A histidine sits in a loop beside a patch of valines on the target, a DUF2190 family protein from a viral metagenome. Its ring can both hydrogen-bond and stack against nonpolar side chains, and the starting design, an 82-residue minibinder, met it in both ways. All structures and outcomes described here were computed, and none has been tested by experiment.

Target sequence: MTETNFKLRSSTFNDPYASLVFTAAADYDAGEICKIEDTVGVVVHDTDTGDDGVLVYQAAKILVACVAITSGNASDFTVGSKVYFDAADKEVNASAGGNTLCGIVVEAPSVGDETILIHLMGCLGIVT

Starting binder: SKKKVLVDIFENEDSAVIQALKDVTVTVDGKTVEMNRGDRLKNVADGSTVTVTFDGKTYSATVDKADYDEENVAKSIQIIEN

Co-folded model of the target and the binder:
């Protein structure tokens, strides 16, 4: 590819949020982080089984449920460090094994937090 | 028939986005756009009136940031078929 022939559609590729429409195979709450097929994302509105919902799967900054932050684990969540979706607990953590890589930490959490601000990259859905 | 969400209006950084769940006609800020299921219309300003036409019926909602504030939990405004 030559640099002079490469053009981005600015509105499409500069969109800080990306979303898709899905048909729900379960009930989902608004704001819930979940995995739809291979994609980790946040459900936008309350969606009952069999209905269409909206999943945000890419976001520059989004607050998601995370493992409870303690003095013992807070150092695992530094700006730029990886977060993984745990389907069993429906939250992100810093543990790669058996979880799905879905983003990086944007703002380090405080002890006592149960949510974390991340850059969500759920379309890569890499199970580790 | 079951009620269906026609569009979802939610946070996109500093503005709202309209996500179409059906093939709809959307009017916002005097501009009319034909949207297919899966299409998004970005940069919708707070305070805008969104008008959706589907199956010969017209629906409206006002984009109010208090109803879709992203700070802690995703929120959205749904326009639902009657």
């Amino acid at each position: 590819m030559t640099e002079t022939n490469f053009k981005l559609r600015s509105s499409t590729f500069n969109d800080p949020y990306a979303s898709l429409v899905f048909t729900a195979a379960a009930d989902y709450d608004a704001g819930e982080i979940c995995k739809i097929e291979d994609t980790v994302g946040v459900v936008v509105h309350d969606t009952d089984t069999g209905d269409d919902g909206v999943l945000v799967y890419q976001a520059a900054k989004i607050l998601v449920a995370c493992v409870a932050i303690t003095s013992g684990n807070a150092s695992d969540f530094t700006v730029g460090s990886k977060v993984y979706f745990d389907a069993a607990d429906k939250e992100v953590n810093a543990s790669a094994g058996g979880n799905t890589l879905c983003g990086i930490v944007v703002e380090a959490p405080s002890v006592g937090d149960e949510t974390i601000l991340i850059h969500l990259m759920g379309c890569l859905g890499i199970v580790t | 028939s079951k009620k269906k969400v026609l569009v979802d209006i939610f946070e996109n950084e500093d503005s709202a986005v309209i996500q179409a769940l059906k093939d709809v006609t959307v009017t916002v800020d005097g501009k009319t756009v034909e949207m297919n299921r899966g299409d998004r219309l970005k940069n919708v300003a707070d305070g805008s009136t969104v008008t959706v036409t589907f199956d010969g019926k017209t629906y409206s909602a006002t984009v109010d940031k208090a109803d879709y504030d992203e700070e802690n939990v995703a929120k959205s405004i749904q326009i639902i078929e009657n």

That histidine, target His45, touched binder Val5, Asp8 and Gln78. Binder Phe10, Gln19 and Leu21 covered the target's Val21, Val44 and Val54. On one flank, binder Lys22 and Arg37 formed salt bridges with target Asp52, and on the other, binder Arg40 paired with target Asp15. Every swap below was made in the binder, on the running best, which at first was the starting design.

## F10D + E70Q

The F10D + E70Q variant ranked lower than the start. Binder Phe10 had rested its ring on target Val44 and Val54, whereas the aspartate found no lasting partner. The binder shifted, and its Asp8 lost target His45. A carboxylate is a poor match for valines and probably caused the loss, although the swap at binder position 70, off the interface before and after, was not tested alone.

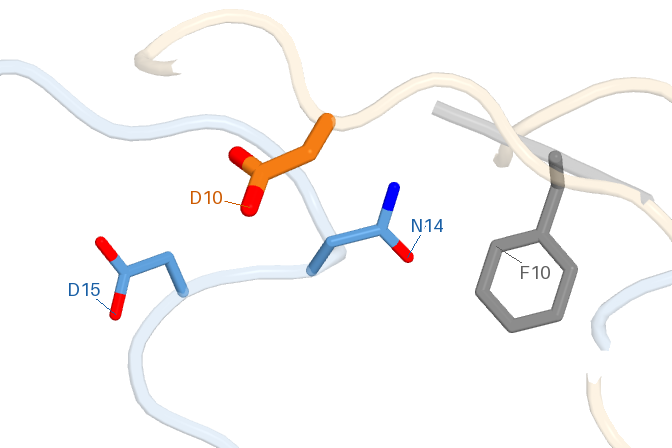
F10D near target Asn14 and Asp15, with the old binder laid onto the new pose, the old side chain gray, the new one orange and target residues blue. Here and below, any dashes link polar atoms that lie close in one sampled model; the discussion ignores those that don't recur across predictions.

## L21Y + R37D

L21Y + R37D was predicted to be damaging. Binder Leu21 had lain against target Val21, Asp52 and Val54, with binder Arg37 bridging to the same aspartate. The variant could not be placed reliably on the target. The bulkier tyrosine may have crowded the valines, or the new acid may have repelled target Asp52.

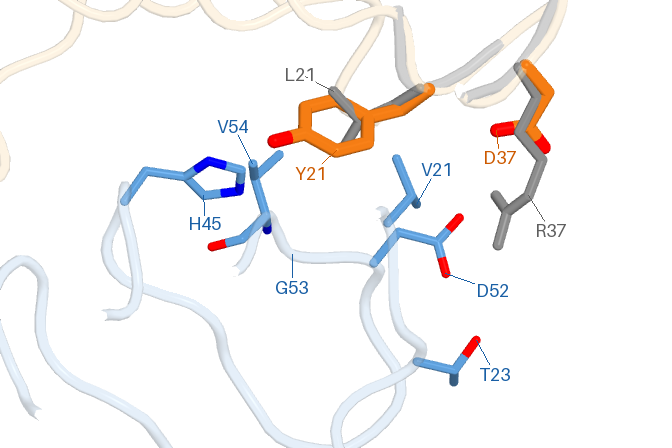
L21Y + R37D laid onto the earlier pose, with target Val21, Thr23, Asp52 and Val54.

## E13D + A20G

With E13D + A20G, the design was expected to be a far weaker binder. Binder Glu13 had made no stable contact, and binder Ala20 had only grazed target Val21, yet the variant's position became uncertain. The contacts do not explain this, though glycine may have loosened the binder strand that carries Gln19.

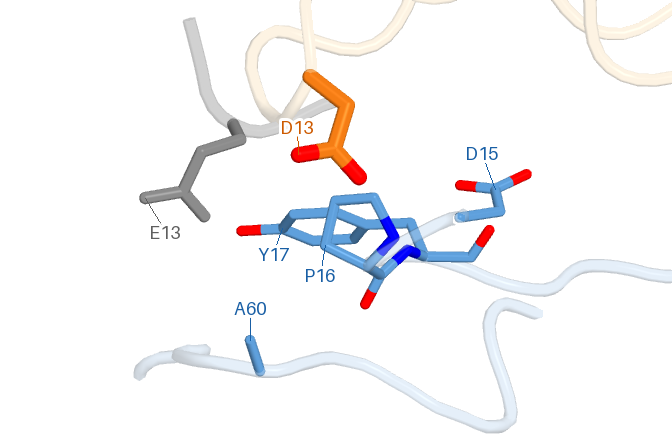
E13D laid onto the earlier pose, near target Asp15, Pro16 and Tyr17.

## G38V

The single swap G38V ranked far lower. Gly38, in the binder's fifth strand, had just brushed target Val21, and the valine variant gave no trustworthy binding arrangement. Glycine lets a backbone approach closely, so there was probably too little room for a branched side chain.

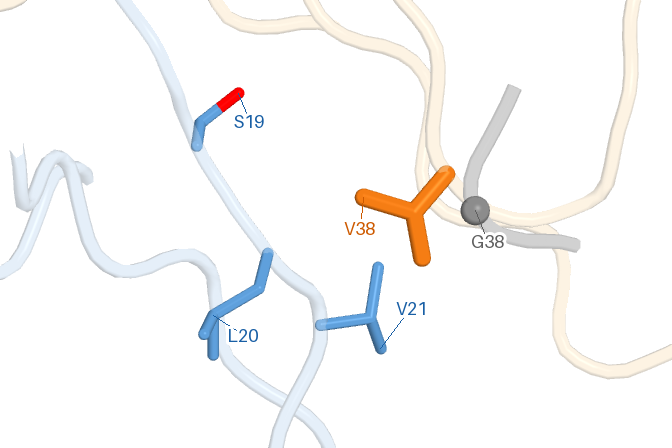
G38V laid onto the earlier pose, beside target Ser19, Leu20 and Val21.

## L21I

The L21I variant was predicted to bind more weakly. Isoleucine kept the leucine's contacts with target Val21, Asp52 and Val54, but binder Phe10 lost touch with target Val54. Moving the branch closer to the backbone seems to have disturbed how the two binder side chains shared that valine.

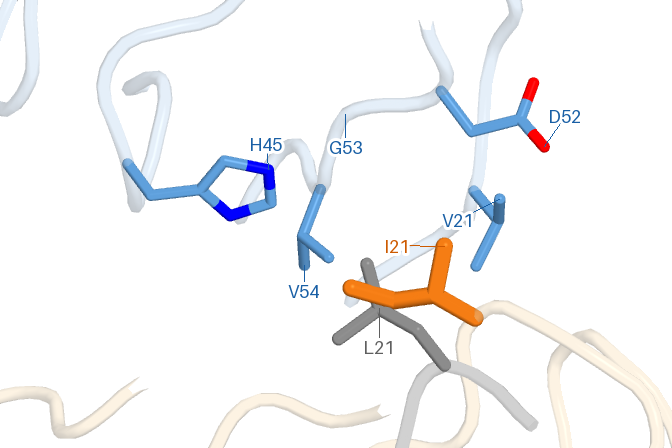
L21I against target Val21, Asp52, Gly53 and Val54.

## N12K + L21M

N12K + L21M was predicted to be severely damaging. Binder Asn12 had leaned on target Tyr17 and binder Leu21 on the valine patch, but the new contacts could not be read with confidence. A flexible methionine may have fitted the patch less well, though the lysine could share the blame.

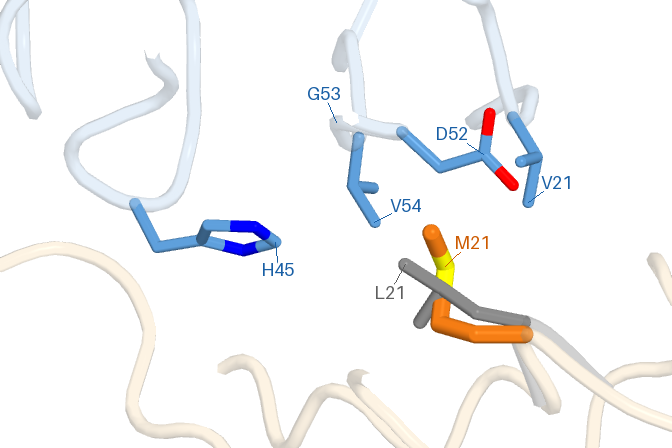
L21M laid onto the earlier pose, with target Val21, His45, Asp52 and Val54.

## E13I + L21M

Combining E13I + L21M gave a variant that ranked far lower. It had no dependable placement, and of the two replaced residues only Leu21 had held the target. Methionine was common to this variant and the previous one, which cast suspicion on it without isolating it.

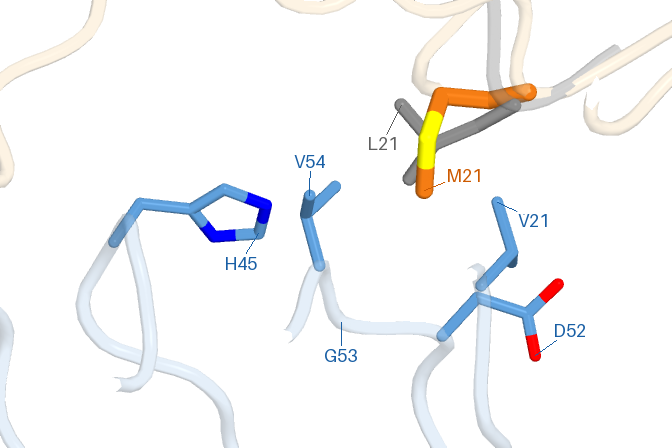
L21M beside target Val21, Asp52, Gly53 and Val54.

## K2R + D8N

K2R + D8N ranked higher and became the running best. In the binder's N-terminal loop, Lys2 had only skimmed target Asp51, while the arginine formed a salt bridge with target Asp48. Binder Asn8 stayed on target Val54 but gave up the aspartate's hold on target His45. As the binder shifted, its Lys4 paired with target Asp51 and its Phe10 reached target Ser19, although contacts with target Tyr17 were lost. Both swaps plausibly suited this acidic edge, one by extending a positive group and the other by removing a negative charge, so neither can take sole credit.

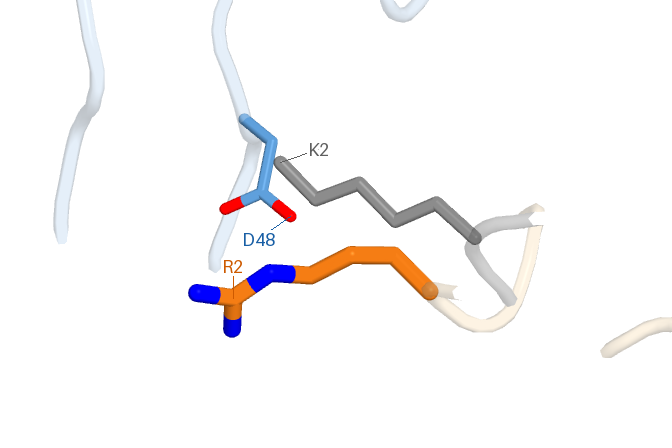
K2R with target Asp48, the old binder laid onto the new pose.

## E11I + L21I

Adding E11I + L21I was expected to give a weaker binder. Binder position 11 stayed clear of the target. Binder Leu21 had spanned target Val21, Asp52, Gly53 and Val54, but isoleucine retained only Asp52 and Val54, and the binder moved, losing contacts with the target's N-terminus. This agreed with the result for L21I alone.

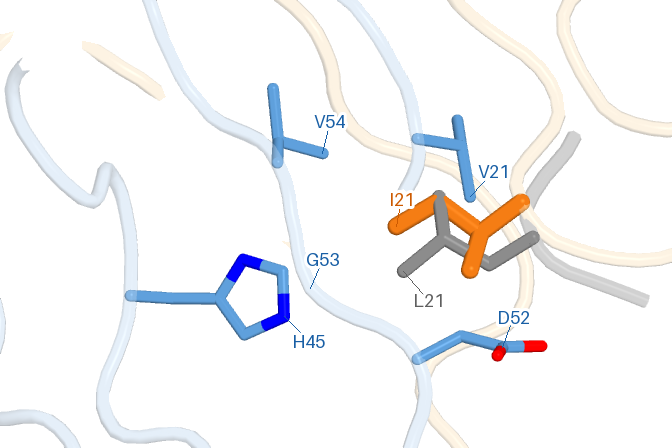
L21I among target Val21, His45, Asp52, Gly53 and Val54.

## N8M

N8M was predicted to be damaging. Where the asparagine had touched only target Val54, methionine also reached Val44 and His45. However, the binder shifted, and its Gln78 lost hydrogen bonds to target Glu3 and Asn5. The extra nonpolar contact apparently did not repay what was lost elsewhere.

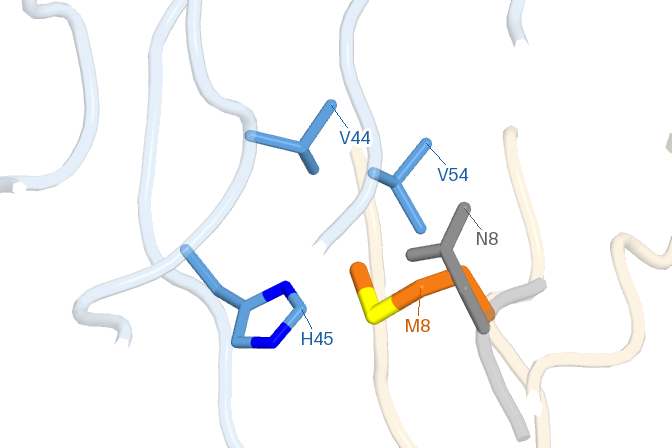
N8M against target Val44, His45 and Val54.

## E71Y + V73P

The E71Y + V73P variant was predicted to bind more tightly, and both swaps were carried forward. This binder loop had been lightly attached, with Glu71 bridging to target Arg9 and Val73 hardly in contact. Now binder Tyr71 lay against target Lys61, Leu63 and Leu117, with a main-chain hydrogen bond to Leu63, while binder Pro73 nestled among target Tyr17, Val56 and Ile62. In the shifted complex, binder Ala74 met target Ala30, and binder Arg2 let go of target Asp48. The gain probably came from covering more hydrophobic surface, perhaps with proline stiffening the loop, but the swaps were never separated.

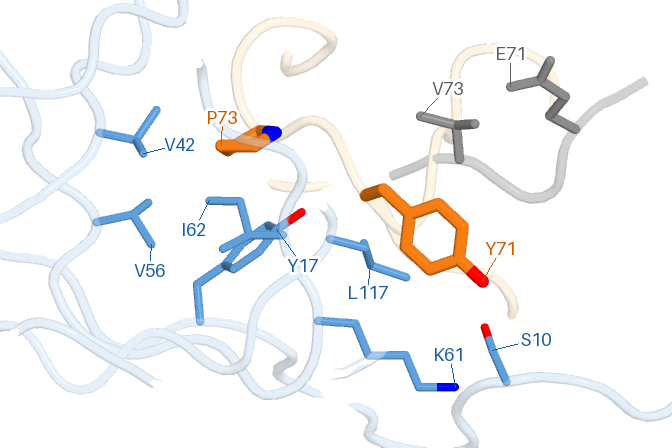
E71Y + V73P with target Tyr17, Val56, Lys61, Ile62 and Leu117, the old binder laid onto the new pose.

## R2K + E70Q

R2K + E70Q ranked far lower than the new running best. Binder Arg2 had by then engaged target Asp51 and the backbone of Thr49, whereas lysine paired with target Asp48. Binder Gln70 gained a backbone hydrogen bond to target Tyr17, but binder Phe10 lost target Ser19 and Val56. These mixed changes do not readily account for so large a drop.

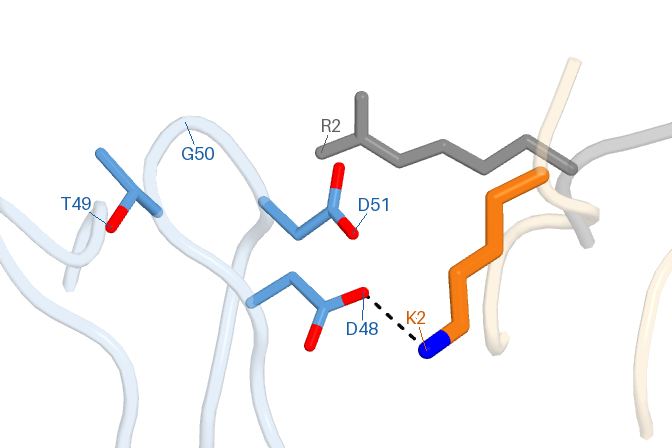
R2K beside target Asp48, Thr49, Gly50 and Asp51.

## Q78T

On its own, Q78T was predicted to be highly damaging. Gln78, in the binder's eighth strand, had rested against target His45, and with threonine the complex was no longer well defined. The shorter, branched side chain may have fallen short of the ring.

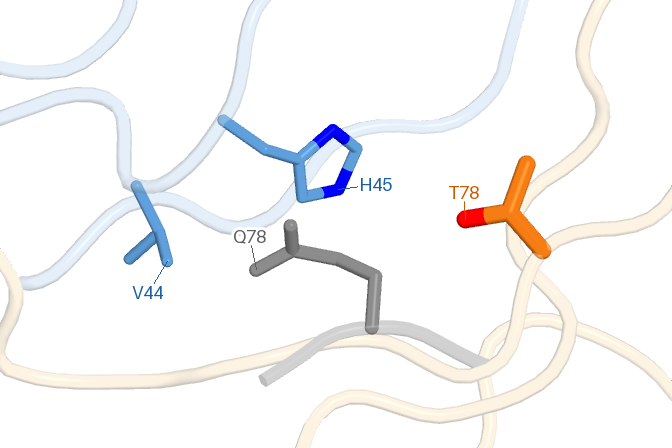
Q78T laid onto the earlier pose, near target Val44 and His45.

## E13L

The E13L variant was expected to be a weaker binder. Leucine reached target Pro16, where the glutamate had had no regular partner, but neighboring binder Asn12 lost target Asn14 and binder Phe10 lost target Ser19. Other contacts formed, so the cause is unclear, though the new packing may have tugged the binder loop out of place.

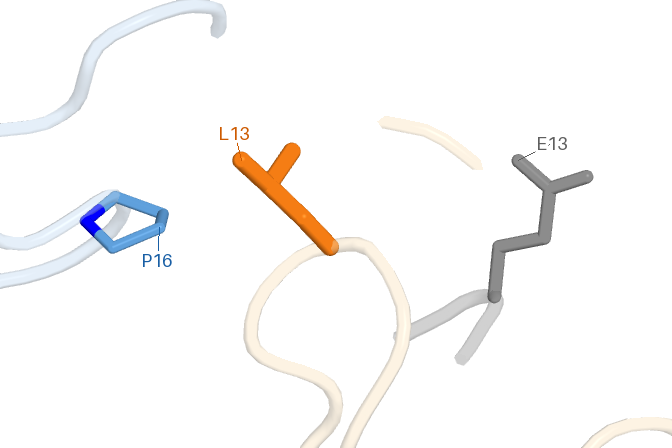
E13L with target Pro16, the old binder laid onto the new pose.

## E13Y + R37S

With E13Y + R37S, the design was predicted to bind far more weakly. Binder Arg37 had lain across target Val21, hydrogen-bonded to Thr23 and paired with Asp52. Serine, short and uncharged, kept only a glancing contact with that valine, and the new tyrosine scarcely reached target Phe13. Losing the arginine is the likelier cause, although position 13 had also been sensitive by itself.

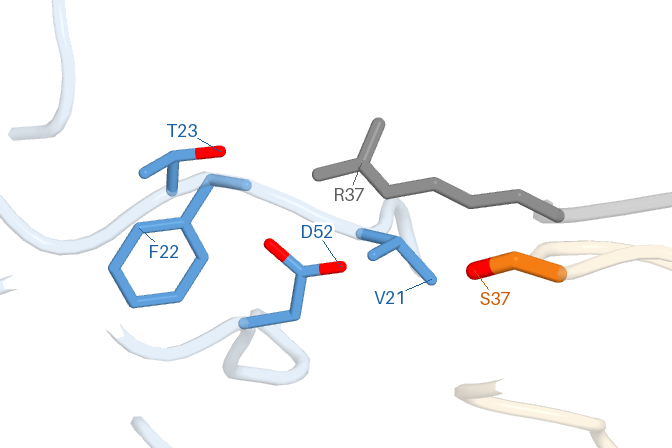
R37S facing target Val21, Phe22, Thr23 and Asp52.

## F10R + Q19H

The pair F10R + Q19H ranked far lower. Binder Phe10 had been surrounded by target Tyr17, Ser19, Val44, Val54 and Val56, and arginine offered only a hydrogen bond to the serine. Binder His19 lay along target Ser19, Leu20 and Val21 and touched Val54, but lacked the glutamine's hydrogen bonds to the serine's backbone and side chain. Either loss could have mattered.

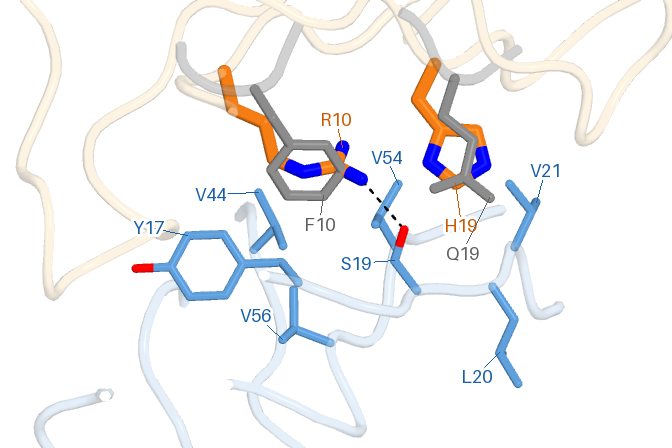
F10R + Q19H with target Tyr17, Ser19, Val21, Val44, Val54 and Val56.

## A20K + Q78W

A20K + Q78W was expected to make a much weaker binder. Both swaps added bulk, one beside target Val21 and the other against target His45, and no convincing complex emerged. Crowding at either site is plausible, but could not be confirmed.

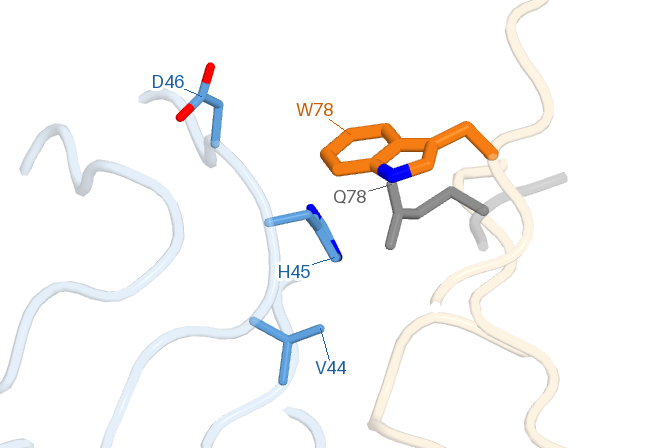
Q78W laid onto the earlier pose, near target Val44, His45 and Asp46.

## F10K

F10K was predicted to be severely damaging. Lysine kept only target Tyr17 among the ring's partners, and binder Gln19 lost its hydrogen bond to the backbone of target Ser19. This variant isolated binder position 10, and together with the aspartate and arginine variants it suggested that the valine patch accepts neither charge in place of the ring.

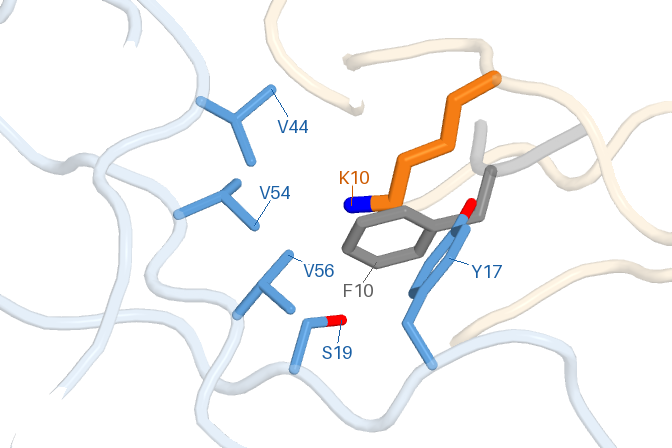
F10K with target Tyr17, Ser19, Val44, Val54 and Val56.

## R40K

R40K was predicted to be advantageous and was kept. In the binder's fifth strand, lysine preserved the arginine's salt bridge with target Asp15 and its hydrogen bonds to target Ser19 and the Tyr17 backbone. It also settled against the aspartate, as did binder Lys42, while binder Arg2 lost its bridge to target Asp51. The smaller charged group may have allowed a closer fit.

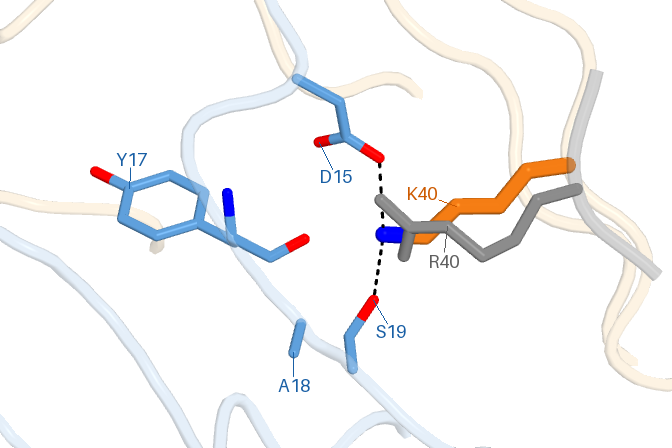
R40K with target Asp15, Tyr17, Ala18 and Ser19.

## The final design

The best design overall carried K2R + D8N + R40K + E71Y + V73P. It ranked far higher than the start, and its interface was modeled with confidence.

Final binder: SRKKVLVNIFENEDSAVIQALKDVTVTVDGKTVEMNRGDKLKNVADGSTVTVTFDGKTYSATVDKADYDEYNPAKSIQIIEN

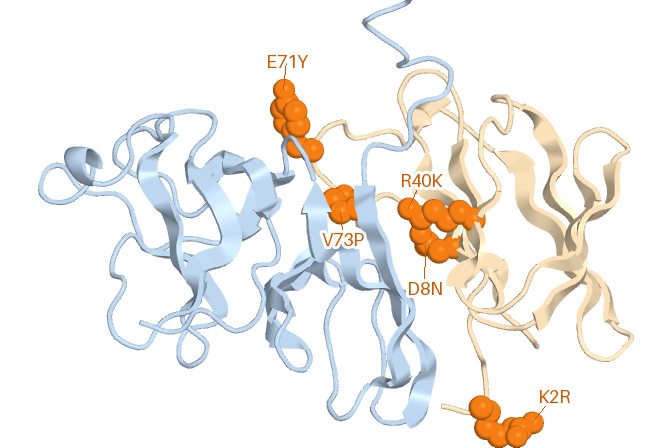
The final complex, with the target pale blue, the binder pale orange and the side chains that differ from the start as orange spheres.

## What the target wants

The predictions favored a nonpolar center, with binder Phe10 on target Tyr17, Val44 and Val56, and binder Leu21 on target Val21 and Val54. Beside them, binder Gln19 hydrogen-bonded to target Ser19, and binder Gln78 rested on target His45. Tyrosine and proline together at binder positions 71 and 73 extended the interface toward target Ile62, Leu63 and Leu117.

Around that center, the models favored positive side chains facing the target's acids, notably binder Lys22 and Arg37 at target Asp52, and lysine over arginine at binder position 40 for target Asp15. Binder Arg2 and Asn8 helped as a pair, though neither held a steady contact in the final model.

The predictions argued against a charge at binder position 10, a replacement for Leu21, a short or acidic residue at 37, added bulk at Gly38, threonine at 78, methionine at 8 and leucine at 13. Those last two made new contacts and still ranked lower, so added packing is best judged alongside what it displaces.